Q: The target is a transcriptional regulator from Pedobacter, possibly just one domain of it.

Target sequence: MTNHIGQNIRSLRKKQNWSQEKVAKGLEISIPAYSKIETGITDINIDRLHQIAAFFNVSVVDILIDEQAGSKSQEQGMITELKAKLAKREEEYIQLQAKIIDLYEKLKKI

Starting minibinder: PSLAEIFQAKYDKDEKIYNKLKANADEIDASGLISESELKPTYDGLKKSFAEMLEIVALIAEYAALQ

Co-folded model of the target and the binder:
Amino acid sequence: MTNHIGQNIRSLRKKQNWSQEKVAKGLEISIPAYSKIETGITDINIDRLHQIAAFFNVSVVDILIDEQAGSKSQEQGMITELKAKLAKREEEYIQLQAKIIDLYEKLKKI
Amino acid sequence: PSLAEIFQAKYDKDEKIYNKLKANADEIDASGLISESELKPTYDGLKKSFAEMLEIVALIAEYAALQ
């Protein structure tokens, strides 16, 4: 549930003293669609988050901060583990990319 | 959901995509029947999957900078 994300977006709009219509136009979506984003009814994908962040000239993390989240110590532990998984996946990507390039070289001989 | 849970969910979704791309590449290699019609979509998908993972890294970095 992304309710806090929608509330953060609403706060950003209100700080600029902008209408929902102004933001909806800037994002090239309908006013009802934008309203659903602010109320948390509509899930927001990462591409939309980047678009919204760019429109308000803020970082995506400023939108994602969950003020009602649990302990920061527990969340930092989860983030640390995820960083390790991402580093391992980067190594795996490099190896798979090398395999695909080798397959292209074999295709060139055939 | 917490930011960590959001990042984890994004990673889990991409992991399924990556595993399928790896399996496709392994099958092409093992079969010895190499065709561009199979290899190109696998390579393009891998580049897209890696770009999505770099976005997760960027989000984590922005989160860390705000702490």

A: All the structures and effects discussed here are computed predictions of the interface, not measurements.

Q: With the starting design as the reference, what does Q8N do?

A: It makes a much poorer predicted binder. Gln8, in the binder's first helix, only grazes the target's Leu82 and Lys85, yet with Asn there the complex cannot be modelled reliably. Such light contact doesn't explain the loss, though Asn's lower preference for helices may contribute.

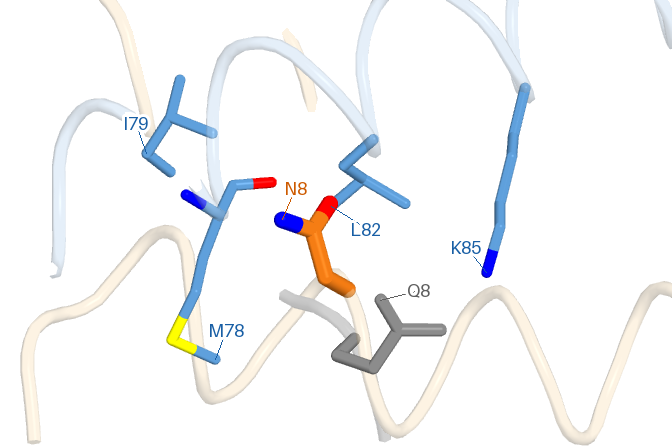
Q8N laid over the reference pose near the target's Leu82 and Lys85, with the old side chain gray, the new one orange and target residues blue. Here and below, any dashes link polar atoms that lie close in one sampled model; the text follows the consensus of the predictions, so the two can differ.

Q: What about L39E together with L66G?

A: The pair underperforms badly in silico. In the binder's second helix, Leu39 rests against the target's Leu103 and Tyr104, and Leu66 against its Val61. The mutant has no dependable placement. Putting a charge on a hydrophobic patch and removing a side chain could each be costly, and their effects can't be separated.

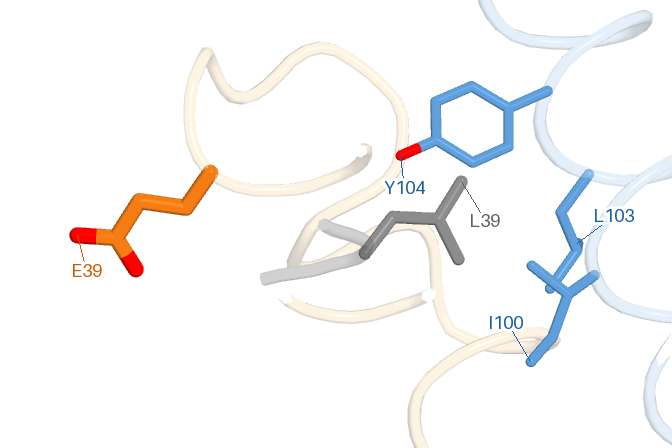
L39E laid over the reference pose, with the target's Ile100, Leu103 and Tyr104.

Q: How does D26E fare?

A: Predicted binding is reduced. Asp26, in the first helix, forms a salt bridge with the target's Lys99, whereas Glu26 finds no lasting partner. The binder's Tyr18 also loses touch with the target's Glu92. The charge is the same, so the extra methylene probably carries the carboxylate out of position.

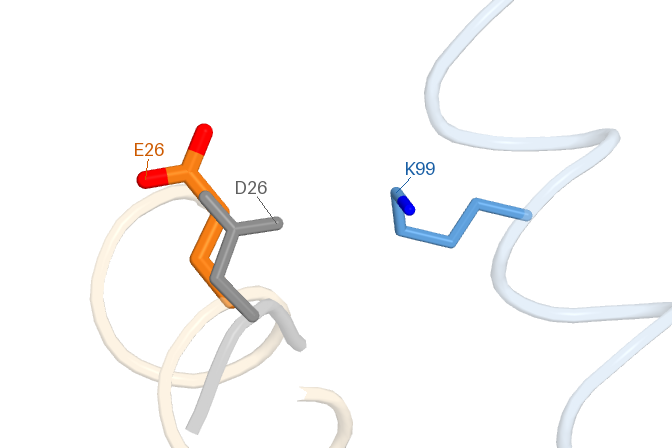
D26E beside the target's Lys99.

Q: And M53K?

A: The modelled interaction gets far weaker. Met53, midway along the second helix, lies against the target's Leu86 and Arg89, and the Lys mutant yields no trustworthy complex. Lys is similarly long and flexible, but its positive charge is likely unwelcome between a leucine and an arginine.

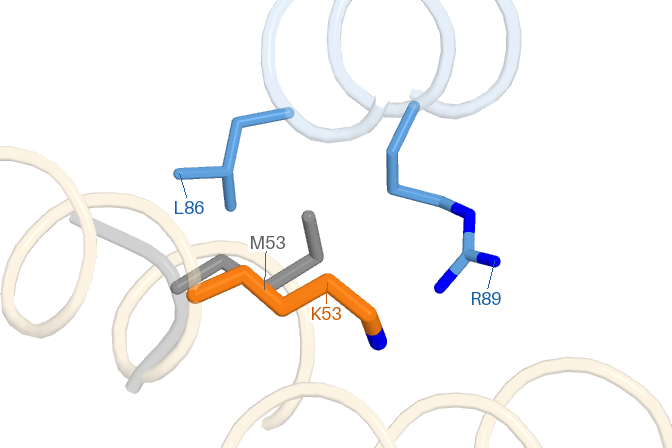
M53K laid over the reference pose, with the target's Leu86 and Arg89.

Q: What happens with Q8Y plus L59F?

A: This combination is computed to be highly unfavorable, and its position on the target is uncertain. Gln8 merely brushes the target's Leu82 and Lys85, while Leu59, in the second helix, makes no consistent contact. Lost contacts therefore explain little. The added rings may be hard to accommodate, but neither can be blamed individually.

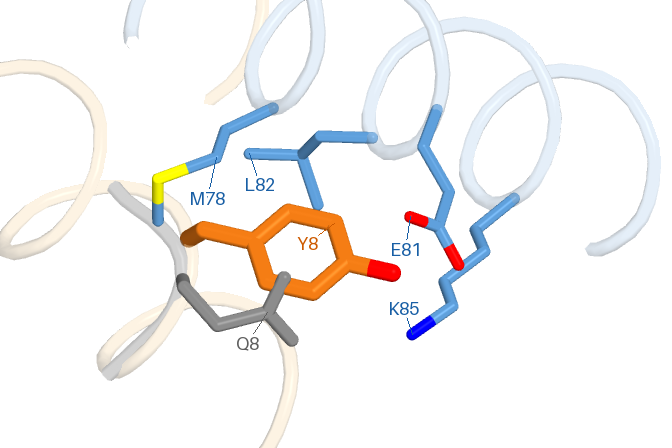
Q8Y laid over the reference pose, near the target's Met78, Glu81, Leu82 and Lys85.

Q: What does S2H do?

A: It gives a poorer predicted binder. Ser2, just ahead of the first helix, has only a faint contact with the target's Glu75, and the His mutant cannot be placed with confidence. Ser often caps the start of a helix, a role His might fill less well, but the contacts offer no clear cause.

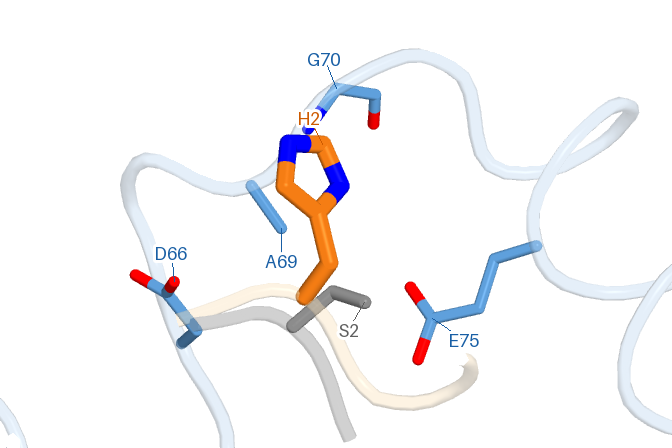
S2H laid over the reference pose, near the target's Asp66, Ala69 and Glu75.

Q: How does L46I compare?

A: It outperforms the reference in silico. The binder's Leu46, in the second helix, meets the target's Tyr93, Leu96 and Gln97. Ile keeps Leu96 and Gln97 but trades Tyr93 for Ile100. The binder's Phe50 now reaches the target's Ile94 and Gln97, and its Asp14 meets Tyr93, although its Tyr18 loses a hydrogen bond to the backbone of Glu92. Branching closer to the backbone may let the helices nest more snugly. This mutant becomes the reference.

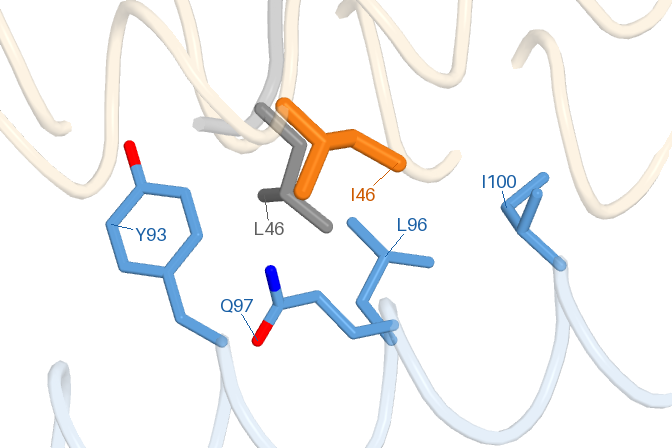
L46I among the target's Tyr93, Leu96, Gln97 and Ile100.

Q: What comes of P1Q with V57E?

A: Predicted binding is improved. At the binder's N-terminus, Pro1 has no regular partner, whereas Gln1 touches the target's Thr2. In the second helix, Glu57 retains Val's contact with the target's Leu86, though it brings a like charge near Glu90. The binder's Ala25 and Leu54 gain contacts with Ile100 and Glu90, while its Phe7 loses Ile79. Neither replacement can take the credit alone, and both are carried into the reference.

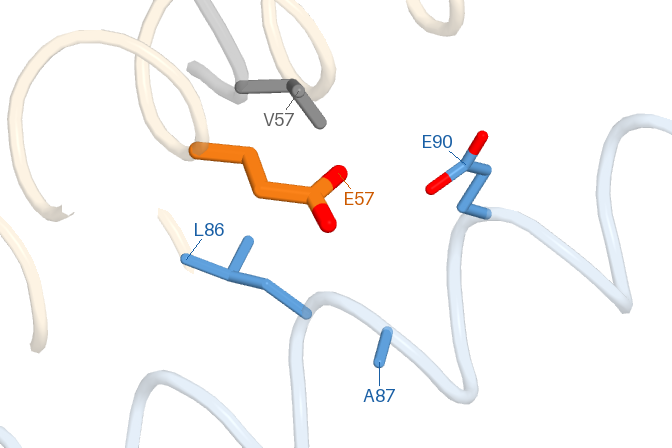
V57E with the target's Leu86, Ala87 and Glu90.

Q: What is the effect of I60V?

A: Predicted binding is essentially unchanged. Ile60, in the second helix, contacts the target's Leu82, Lys83 and Leu86, and Val exchanges Leu82 for Ile79. Gains and losses elsewhere seem to cancel, suggesting that either branched hydrophobic residue serves here. The reference keeps Ile.

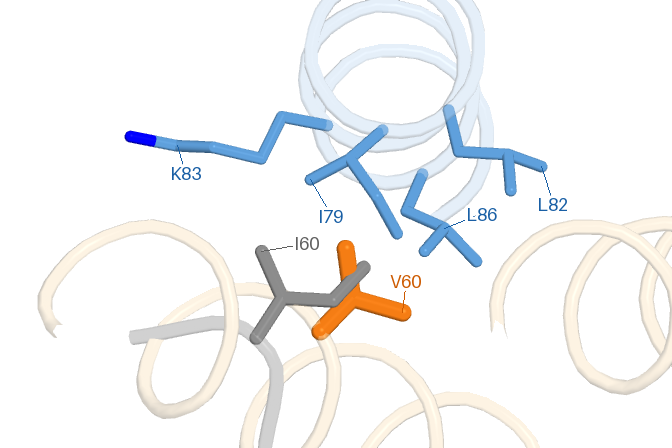
I60V among the target's Ile79, Leu82, Lys83 and Leu86.

Q: And Y18W?

A: The modelled interaction gets weaker. Tyr18, in the first helix, lies across the target's Arg89, Glu92, Tyr93 and Leu96. Trp keeps all of these and adds a hydrogen bond to Glu92. However, the binder's Asp14 loses its hydrogen bond and packing with Tyr93, and its Lys22 leaves Leu96 and pairs with Glu92. The larger ring may unsettle its neighbors.

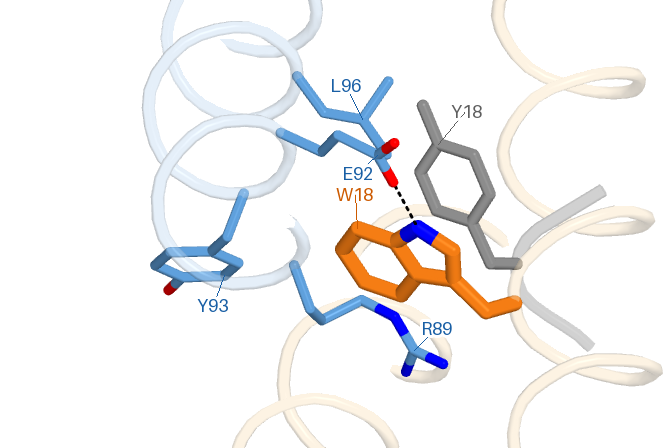
Y18W against the target's Arg89, Glu92, Tyr93 and Leu96.

Q: What does E55H do?

A: The mutant performs about the same in silico. Glu55, in the second helix, touches the target's Ile46 and sits near the like charge of its Asp47. His keeps the contact and removes that pairing, which suggests the repulsion costs little. The replacement is not kept.

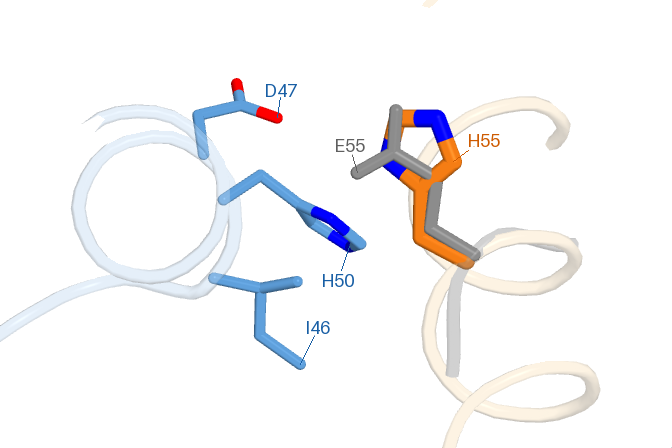
E55H near the target's Ile46, Asp47 and His50.

Q: How about E36D?

A: Predicted binding is sharply reduced. Glu36, early in the second helix, only skims the target's Tyr104 and Leu107, but the Asp mutant has no reliable bound arrangement. Asp is shorter and generally less suited to helices, which might matter, though these contacts don't account for so large a change.

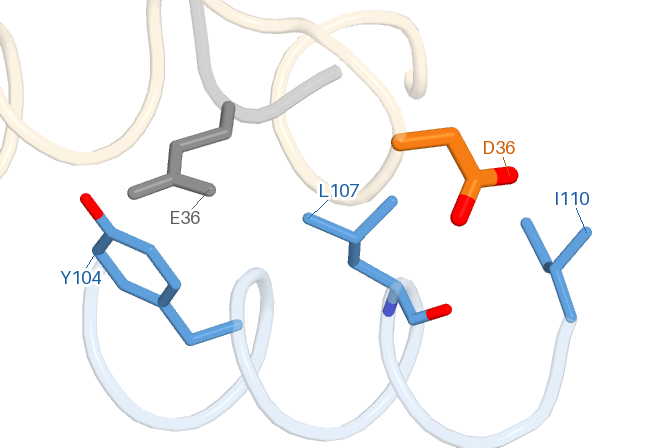
E36D laid over the reference pose, near the target's Tyr104, Leu107 and Ile110.

Q: What happens with L3A?

A: It yields a better predicted binder. Leu3, at the start of the first helix, contacts the target's Leu64. Ala preserves this, and its backbone gains a hydrogen bond to the target's Glu75. The binder's Gln1 now touches Asp43 and hydrogen-bonds to the backbone of Ile44, and its Ile6 reaches the target's Ile46. A smaller side chain plausibly lets this end settle closer. The reference now includes L3A.

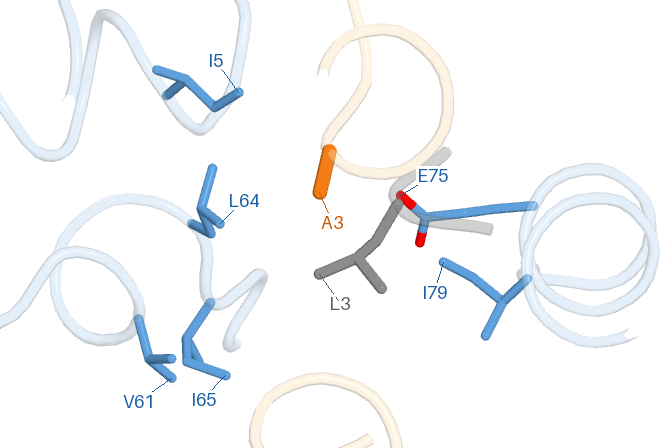
L3A with the target's Val61, Leu64, Ile65 and Glu75.

Q: How does F50L fare?

A: The modelled interaction is about as strong as before. Phe50, in the second helix, spans the target's Glu90, Tyr93, Ile94 and Gln97, while Leu reaches only Glu90 and Tyr93. New contacts from the binder's Ile28 to Leu103 and its Thr42 to Ile100 may compensate. Phe stays in the reference.

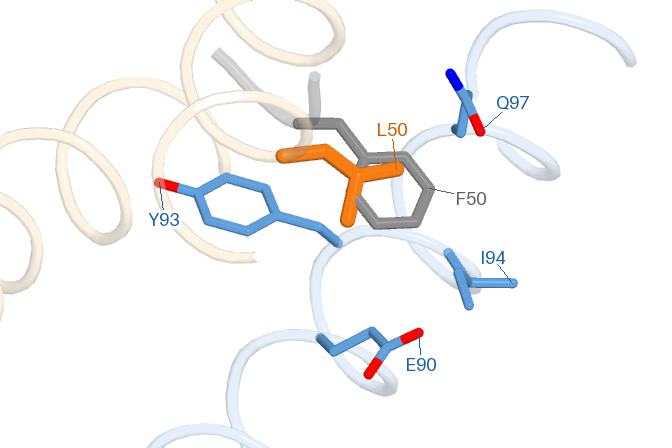
F50L beside the target's Glu90, Tyr93, Ile94 and Gln97.

Q: What does Y18W do now that the binder has Ala3?

A: It again underperforms in silico. Trp covers the same target residues as Tyr and adds the hydrogen bond to Glu92, but this time the binder's Asp29 loses its salt bridge to Lys99, and its Gln8 loses Leu82. In both backgrounds, a local gain appears to be outweighed by disturbance along the first helix.

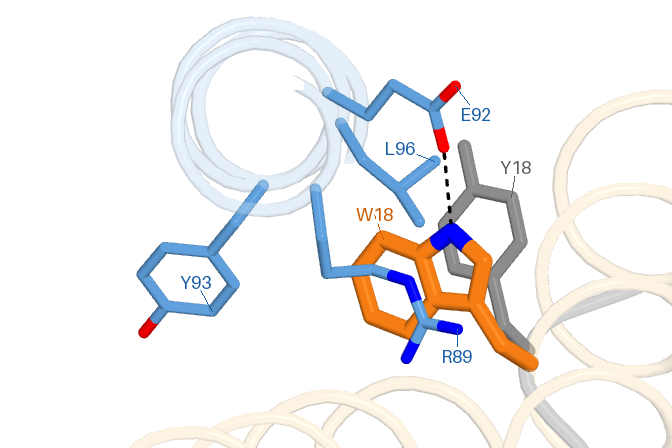
Y18W in the Ala3 background, with the target's Arg89, Glu92, Tyr93 and Leu96.

Q: And I34A?

A: That replacement is computed to be unfavorable. Ile34, in the loop between the binder's helices, nestles against the target's Leu103, Lys106 and Leu107. Ala manages only a glancing contact with Leu107, so a methyl group seems too small to cover this largely hydrophobic patch.

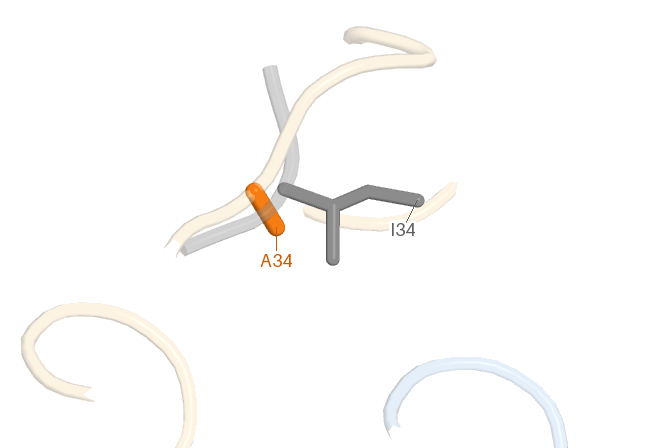
I34A with the old binder laid over the new pose, and no target residue close enough to be drawn.

Q: What is the effect of F7I?

A: The mutant is a far poorer predicted binder. Phe7, in the first helix, sits against the target's Leu64 and Ile79, and Ile loses both, touching Leu82 instead. The binder's N-terminus rearranges too: Gln1 leaves the target's Asp43 and Ile44 for Asp66, and Ala4 loses its backbone hydrogen bond to Glu75. The ring's reach and flat shape probably hold this end in position.

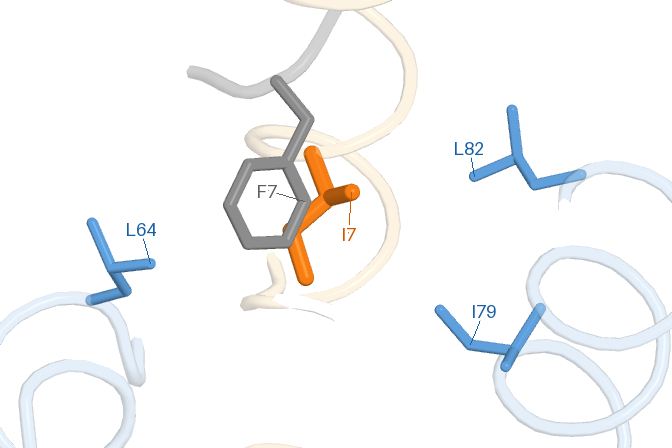
F7I among the target's Leu64, Ile79 and Leu82.

Q: What about K13Y with Y63F?

A: Predicted binding falls steeply, and no convincing complex emerges. Lys13, in the first helix, has no stable target contact. Tyr63, in the second, touches the target's Leu64, Ile65 and Ile79, and both touches and hydrogen-bonds to Glu75. Phe lacks the hydroxyl for that bond, which is a plausible cause, but K13Y could also be responsible.

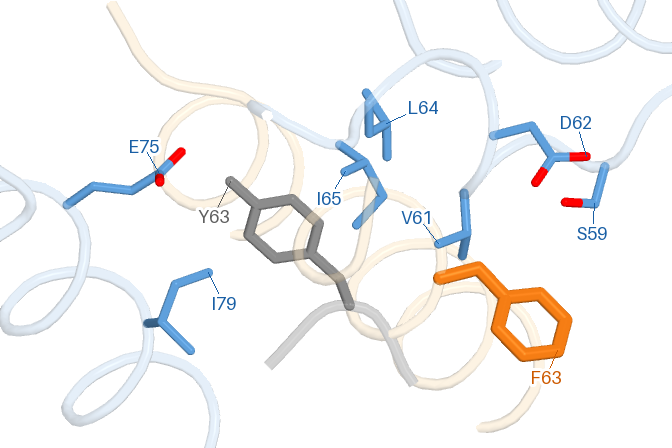
Y63F laid over the reference pose, with the target's Leu64, Ile65, Glu75 and Ile79.

Q: How does F50L do alongside L59I?

A: The pair is computed to be roughly neutral. Leu50 again holds the target's Glu90 and Tyr93 while giving up Ile94 and Gln97. In the same helix, Leu59 rests on the target's Val60, whereas Ile only brushes His50, Val60, Val61 and Leu64. Since F50L alone also changes little, L59I appears tolerated. Neither is carried forward.

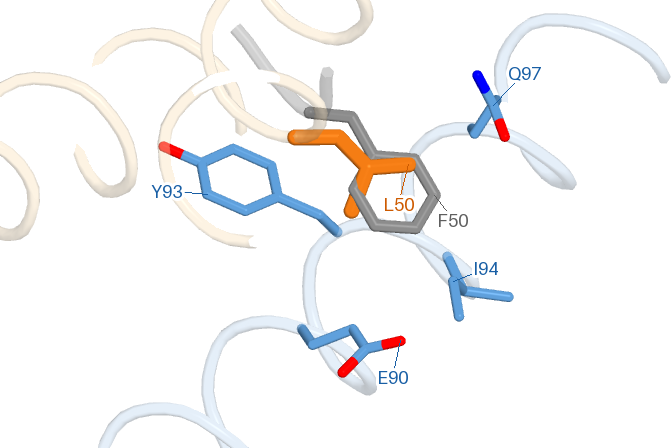
F50L from the mutant that also has L59I, with the target's Glu90, Tyr93, Ile94 and Gln97.

Q: Which design is best overall?

A: The one carrying P1Q, L3A, L46I and V57E. It is a far better predicted binder than the starting design, and its interface is modelled with confidence.

Its sequence: QSAAEIFQAKYDKDEKIYNKLKANADEIDASGLISESELKPTYDGIKKSFAEMLEIEALIAEYAALQ

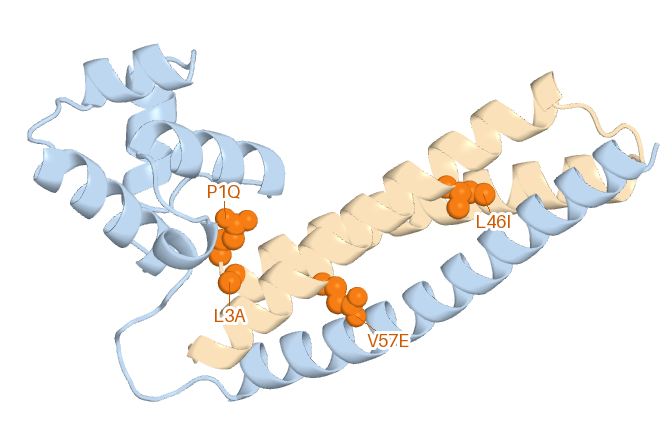
The whole final complex, with the target pale blue, the binder pale orange and side chains that differ from the start as orange spheres.

Q: What does this target want from a binder?

A: The predictions favor hydrophobic coverage of the target's long helix, from Ile79 to Leu107. On the binder, that means an aromatic Phe7 at the target's Leu64 and Ile79, an uncharged Met53 at Leu86 and Arg89, Ile rather than Leu at position 46 against Leu96 and Ile100, and a sizable Ile34 at Leu103 and Leu107. They prefer Tyr to Trp at position 18, and a small Ala at position 3.

Among the polar contacts, the short Asp26 is favored for the target's Lys99. The best design also pairs its Asp29 with Lys99 and Lys106, and its Glu15 with Arg89, though neither position is varied. Gln1 and Glu57 are supported only as a pair, and the binder's Leu39, Tyr63 and Leu66 look worth keeping, although each is changed only alongside another residue. Positions 50, 59 and 60 tolerate the similar hydrophobic residues tried, and 55 accepts His.

The predictions argue against burying a charge at position 53, shrinking Ile34 and losing the ring of Phe7. They also warn against treating light contacts as free to change, since S2H, Q8N and E36D all reduce predicted binding.